A minibinder and its variants against a DUF86 domain-containing protein

The starting design is a 64-residue minibinder that lays its first helix across a DUF86 domain-containing protein, covering two helical stretches of the target and the loop between them.

Target sequence: MIDRERILSRIDHLQQYLRDLSTIVPPTFEAYQGVEKRRACERLLQLAIEAMTDICGILVAGSRLGLPAEALDMFEKLREAAVITPETVTTLRRMRGFRNILVHEYTQVDDQIVYHIASERLGDFEVFIREVLEHLADP

Starting binder sequence: QSESKAIQYDYLISGAETVGEYKKVAARIEGNLNKLNPKNRIRIGKALEKQEAKLVKKELKEAQ

Backbone model:
């Protein structure tokens, strides 16, 4: 049974993080290079990506996808069930990889790439949200 | 380190929405391919080809 209330709550949090990012990200990379802007954007992106992975976990757990087959990851299960598109799977894997760099390999973070994501790629989160909401409306 | 660079390059490649943007990203990445291990050079080469093909199709569609 899909926990719709938890998913909608996580979507609200994700949308909040995206609004915060849109508010604080400056119009130029030069203005972004201050420590406060960088740390805030890094943390908000981490939280946004974690909210997305939480939503995926709730969907997998609540769906008739059964116990995970050992070879399939969570995103592929959702693609197979037509919850998300193949393009969104690619996006989610990219985001997960980037979140792992932020958390575990912070010295490897390229600030220009964080700025690119925060200033130009927040629409990738909106695509994910739309696909989840469409699934909840027409399972 | 090679994996971290590959992940970040893949993000840049996928974000190029015009042929002009693609060419700038491709030039930056191609100048740094020697910093990637062979597996990741192949991975990034394929990502570049895929994005270029996508943008060429987009331009042909818009020209109609």
């Amino acid at each position: 049974m899909i926990d719709r209330e938890r998913i909608l709550s996580r979507i609200d949090h994700l949308q909040q993080y995206l609004r915060d990012l849109s508010t604080i990200v400056p119009p130029t990379f030069e203005a972004y290079q201050g420590v406060e802007k960088r740390r805030a954007c890094e943390r908000l992106l981490q939280l946004a990506i974690e909210a997305m992975t939480d939503i995926c976990g709730i969907l997998v757990a609540g769906s008739r996808l059964g116990l995970p087959a050992e070879a399939l990851d969570m995103f592929e299960k959702l693609r197979e069930a037509a919850v998300i598109t193949p393009e969104t799977v690619t996006t989610l894997r990219r985001m997960r990889g980037f979140r792992n760099i932020l958390v575990h390999e912070y010295t490897q973070v390229d600030d220009q790439i964080v700025y690119h994501i925060a200033s130009e790629r927040l629409g990738d989160f909106e695509v994910f949200i739309r696909e989840v909401l469409e699934h909840l409306a027409d399972p | 380190q090679s994996e971290s660079k590959a992940i970040q390059y893949d993000y840049l490649i996928s974000g190029a929405e015009t042929v002009g943007e693609y060419k700038k990203v491709a030039a930056r990445i191609e100048g740094n391919l020697n910093k990637l291990n062979p597996k990741n050079r192949i991975r990034i080469g394929k990502a570049l080809e895929k994005q270029e093909a996508k943008l060429v199709k987009k331009e042909l569609k818009e020209a109609q």

The binder's Ile7, Gln8, Tyr11 and Leu12 cover a largely hydrophobic patch that includes the target's Met95, Phe98, Ile101, Ile113 and Ile117. The binder's N-terminus lies by the target's loop, its Asp10 and Ser14 meet an arginine-bearing rim, and its second helix reaches in through Arg28. All structures and outcomes here come from computation, and none has been measured. Each mutant is compared with the baseline, meaning the best design up to that point.

The first mutant carries Ser14Asn. This serine, late in the binder's first helix, rests against the target's Arg94 and hydrogen bonds to both Arg94 and Arg121. The replacement is predicted to weaken binding. The mutant cannot be placed reliably on the target, so its contacts are unknown, but the longer amide may fit poorly where a small hydroxyl reaches both arginines.

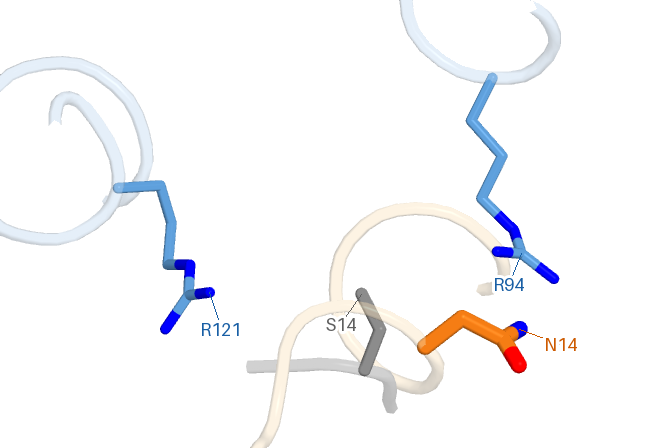
Ser14Asn near the target's Arg94 and Arg121, with the old side chain in gray, the new one in orange and target residues in blue. Each close-up shows one of several predicted models, with close polar atoms joined by dashes; the description keeps to bonds found in a majority of the models.

Near the other end of that helix, Ser4His changes a residue that sits against the target's Ile101 and Gln108 and hydrogen bonds to its Glu105. Predicted binding weakens, and the serine stays. No dependable model of the complex emerges. An imidazole ring is plausibly too bulky for a spot where the helix runs so close to the target.

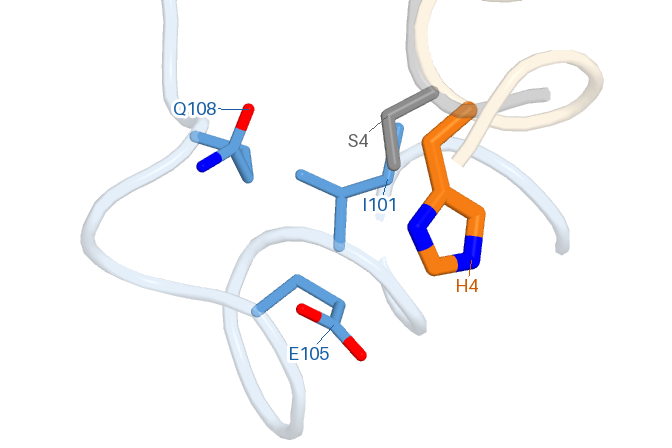
Ser4His with the target's Ile101, Glu105 and Gln108.

Asp10Ala removes the first-helix carboxylate that forms a salt bridge with the target's Arg94. This is predicted to weaken binding and is not kept. The mutant's position is uncertain, but a methyl group cannot pair with arginine, so the missing charge is the simplest explanation.

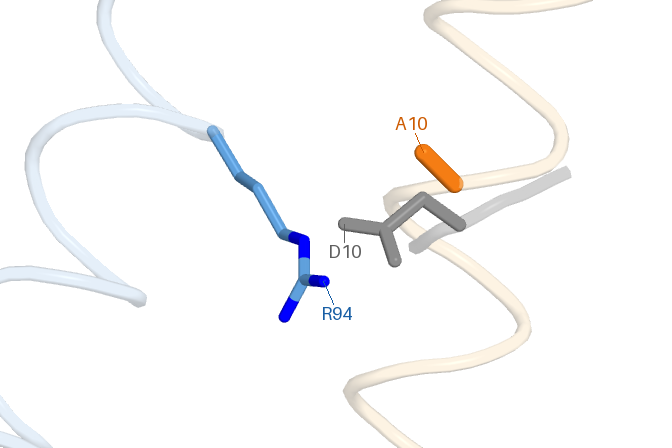
Asp10Ala beside the target's Arg94.

Gly15Asn adds a side chain toward the end of the first helix, where the glycine only grazes the target's His116 and Arg121. Binding is expected to weaken, so the baseline stands. With no trustworthy placement, contacts cannot explain the result; asparagine's particular shape or its modest helix propensity may be responsible.

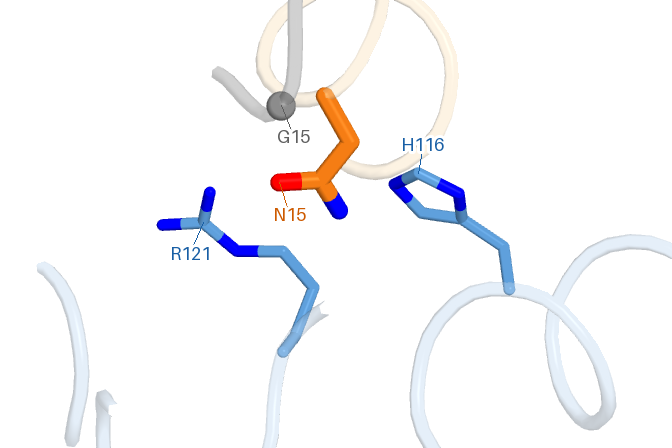
Gly15Asn with the target's His116 and Arg121.

Gln8Arg alters the middle of the interface. The binder's glutamine lies against the target's Phe98, Ile101 and Ile113 while hydrogen bonding to the backbone of its Gln108 and Asp110. The prediction is weaker binding, and arginine is set aside. Its contacts remain unresolved, though a longer, charged side chain would probably be costly to bury and unable to reproduce the amide's geometry.

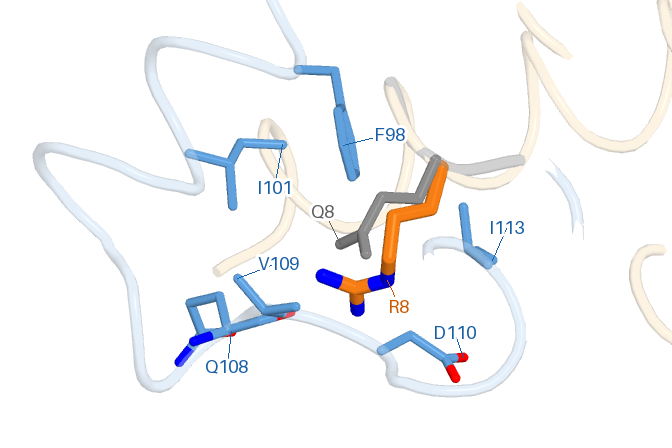
Gln8Arg laid onto the earlier design's pose, with target residues including Phe98, Ile101, Gln108 and Asp110.

Gln8Met puts a nonpolar side chain of similar length in the same place, between the target's hydrophobic patch and its loop backbone. It too is predicted to weaken binding, leaving glutamine in the baseline, and no convincing bound arrangement appears. Together with the arginine result, this suggests that the site needs a neutral amide to satisfy the loop backbone.

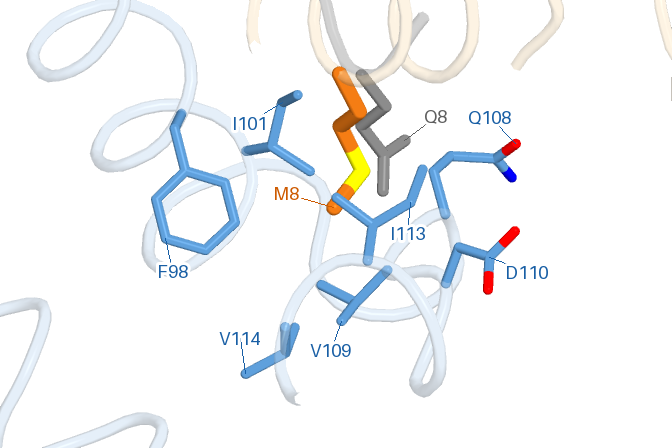
Gln8Met among target residues including Phe98, Ile101, Gln108, Asp110 and Ile113.

Lys5Tyr replaces a first-helix lysine that makes only glancing contact with the target's Gln108. The replacement is predicted to strengthen binding, and this mutant becomes the baseline. The tyrosine also just brushes Gln108, but one turn along, the binder's Tyr9 now settles against the target's Ile113. Direct contacts at position 5 explain little, so the benefit may come from a small shift in how the helix sits.

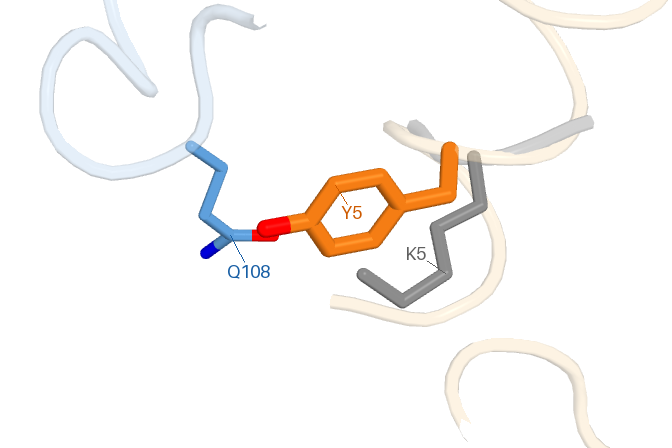
Lys5Tyr next to the target's Gln108.

On this background, Ser14Trp puts a large indole where serine touches the target's Arg94 and hydrogen bonds to its Arg121. Computed binding weakens greatly, and the replacement is dropped. The complex cannot be modelled with confidence. Since asparagine also fares poorly here, limited room beside the arginines is a likely cause.

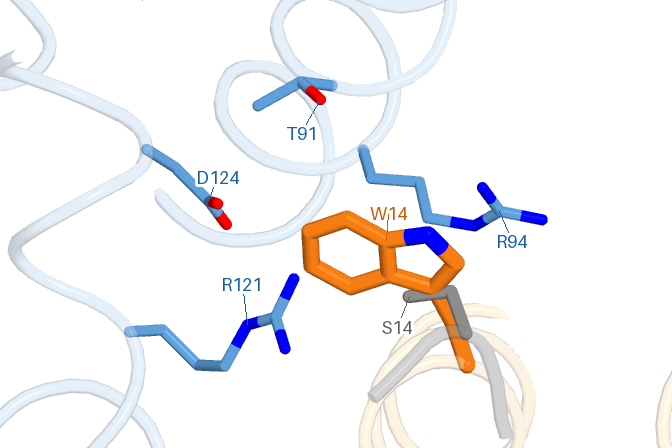
Ser14Trp with the target's Thr91, Arg94, Arg121 and Asp124.

Ser4Val exchanges a hydroxyl-bearing side chain for a branched, nonpolar one. In the current baseline the serine contacts the target's Ile101 and Gln108, with its hydrogen bond now going to Gln108. Valine is predicted to weaken binding and is not retained. Its placement is unreliable, but the histidine and valine results both fit a site that prefers a very small hydrogen-bonding residue.

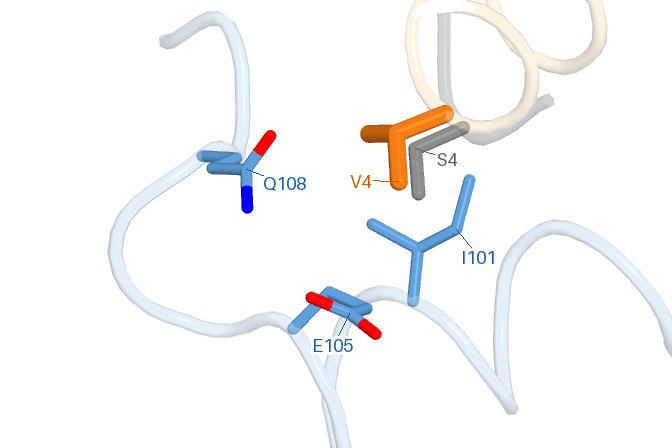
Ser4Val alongside the target's Ile101, Glu105 and Gln108.

Tyr11Phe takes the hydroxyl off a central first-helix ring that lies against the target's Arg94, Met95, Phe98, Ile117 and Arg121. The residue's backbone also hydrogen bonds to Arg121. Modelled binding is weaker, so tyrosine remains. Phenylalanine preserves all these contacts, while the binder's Tyr9 loses its packing against the target's Ile113. The hydroxyl may help position the helix, although the local contacts do not show how.

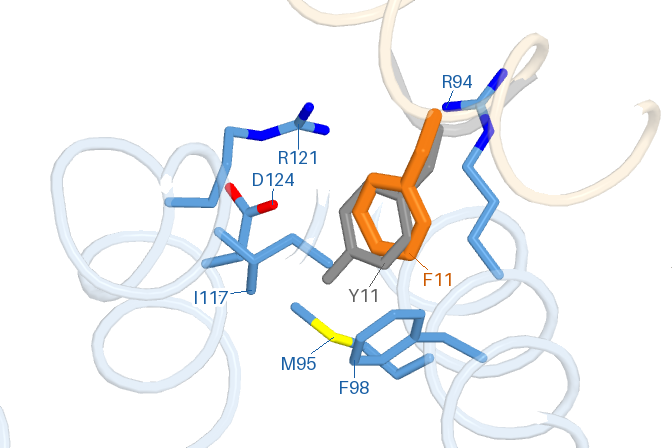
Tyr11Phe with target residues including Arg94, Met95, Phe98, Ile117 and Arg121.

Next door, Leu12Phe enlarges a binder residue that, in this baseline, leans on the target's His116. It is predicted to strengthen binding by a large margin and joins Tyr5 in the baseline. The phenylalanine spans the target's Ile113 and His116, and the binder's Gln8 gains contact with the target's Val109. A broad, flat ring probably covers this face of the target helix more fully than leucine can.

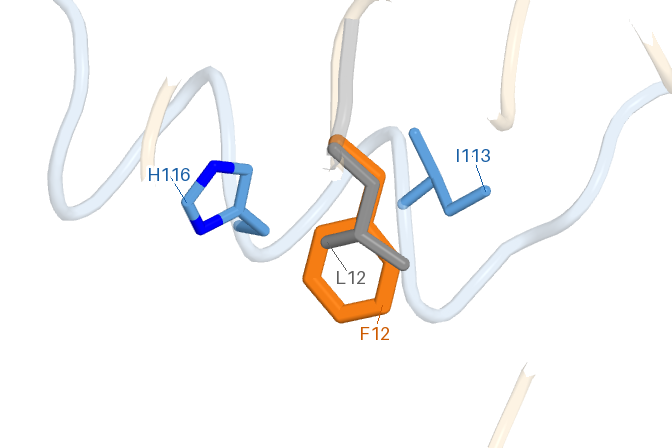
Leu12Phe beside the target's Ile113 and His116.

Gly15Thr returns to the binder's glycine, which still scarcely reaches the target's His116 and Arg121. Here predicted binding strengthens, and threonine is carried forward. It hydrogen bonds to His116, rests against Arg121 and bonds to that arginine through its backbone. The binder's Glu17, in the following loop, also gains a salt bridge with Arg121, while its Tyr11 gives up both packing and a backbone hydrogen bond there. The binder's Gln8 trades the target's Ile113 for Phe98. Given the asparagine result, the gain probably depends on threonine's compact shape and well-placed hydroxyl.

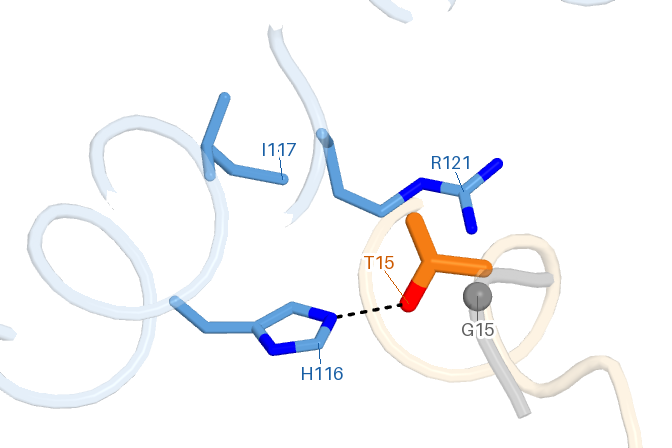
Gly15Thr with the target's His116, Ile117 and Arg121.

On the second helix, Arg28His replaces an arginine that forms a salt bridge with the target's Asp110 and touches its Gln112. The mutant is predicted to bind more strongly and becomes the baseline. Histidine hydrogen bonds to Asp110 and lies against both target residues. A snug polar ring may be worth more here than a salt bridge made by a long, flexible side chain.

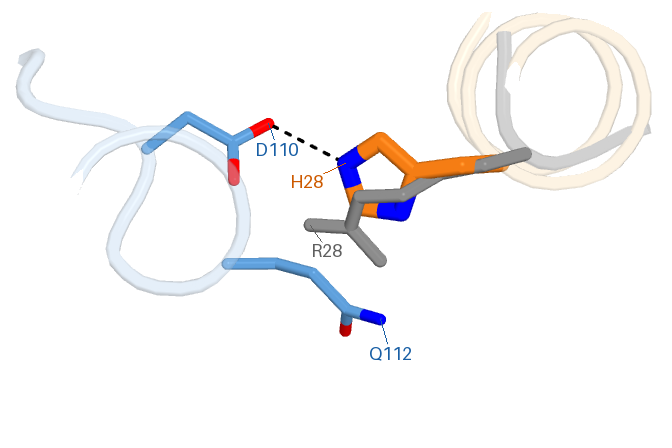
Arg28His near the target's Asp110 and Gln112.

His28Tyr puts a larger ring in place of that histidine, with its hydrogen bond to the target's Asp110 and packing against Asp110 and Gln112. Predicted binding is essentially unchanged, so histidine stays. Tyrosine makes the same contacts, which suggests that either ring can supply the surface and the polar group this site uses.

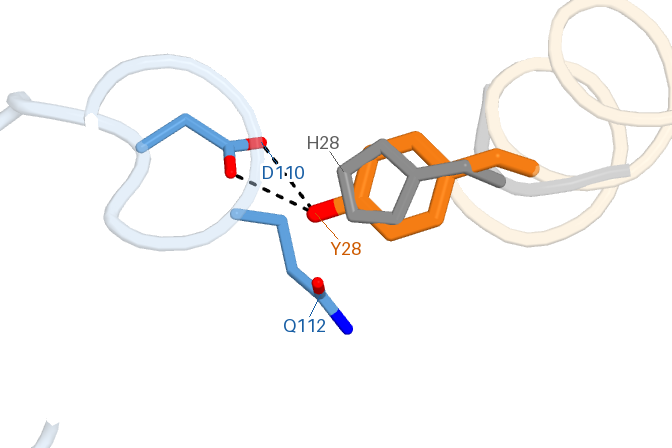
His28Tyr with the target's Asp110 and Gln112.

Gln1Ser shortens the binder's N-terminal residue, which sits ahead of the first helix and touches the target's Gln108. The replacement makes no appreciable difference to computed binding, and the baseline keeps glutamine. Serine hydrogen bonds to Gln108 through its backbone, and the binder's Ser4 picks up a hydrogen bond to the target's Glu105. Such bonds at the edge of an interface compete with water and may only offset the lost packing.

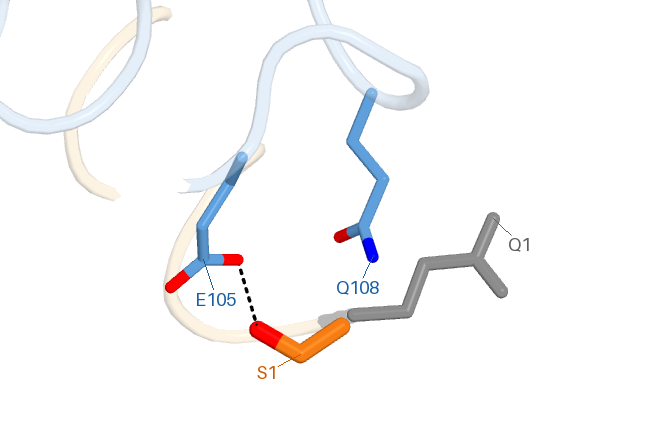
Gln1Ser beside the target's Glu105 and Gln108.

Tyr9Val trims the first-helix ring that rests on the target's Ile113. It is predicted to weaken binding, and tyrosine is retained. Valine hardly reaches Ile113, and nearby contacts rearrange. The binder's Ser4 switches its hydrogen bond from the target's Gln108 to Glu105, its Tyr5 leaves Gln108 to pack against and hydrogen bond to the target's Asp110, and its His28 loses packing against Asp110. Valine is probably too short to hold this flank in place.

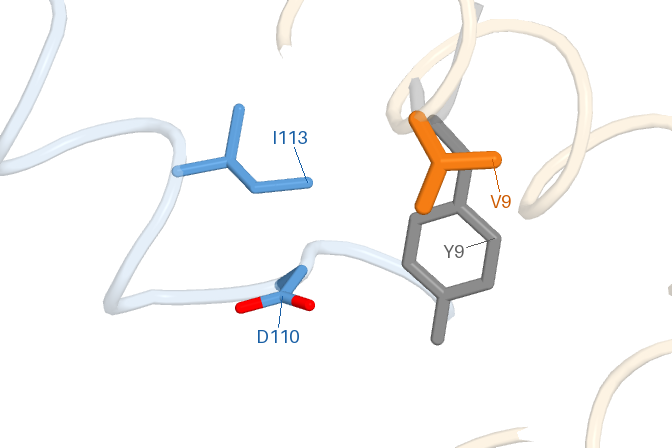
Tyr9Val with the target's Asp110 and Ile113.

The best design of the series combines Lys5Tyr, Leu12Phe, Gly15Thr and Arg28His. Its interface is modelled with confidence, and it is predicted to bind far more strongly than the starting design.

Final binder sequence: QSESYAIQYDYFISTAETVGEYKKVAAHIEGNLNKLNPKNRIRIGKALEKQEAKLVKKELKEAQ

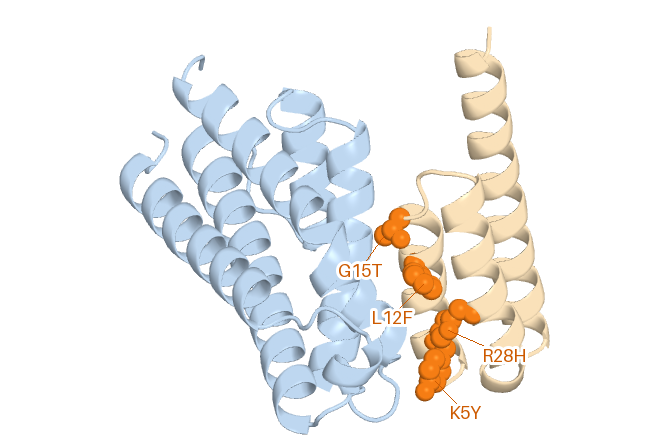
The whole final complex, with the target in pale blue, the binder in pale orange and the side chains that differ from the start as orange spheres.

Against this target, the predictions favor a helix that covers the hydrophobic patch with Ile7 and aromatic residues: Tyr11 over the target's Met95, Phe98 and Ile117, Phe12 across its Ile113 and His116, and Tyr9 on its Ile113. Within that surface, binder position 8 does best as a glutamine bonded to the target's loop backbone. Tyrosine is preferred to lysine at position 5, where it ends up against the target's Gln108.

Around the rim, the predictions favor serines at binder positions 4 and 14, acidic residues at 10 and 17 facing the target's Arg94 and Arg121, threonine at 15, and a hydrogen-bonding ring, histidine or tyrosine, at 28. Position 1 accepts glutamine or serine. The changes to avoid in the binder are enlarging the serines at 4 and 14, giving up the amide at 8 or the charge at 10, shortening Tyr9, removing the hydroxyl of Tyr11, and placing asparagine at 15.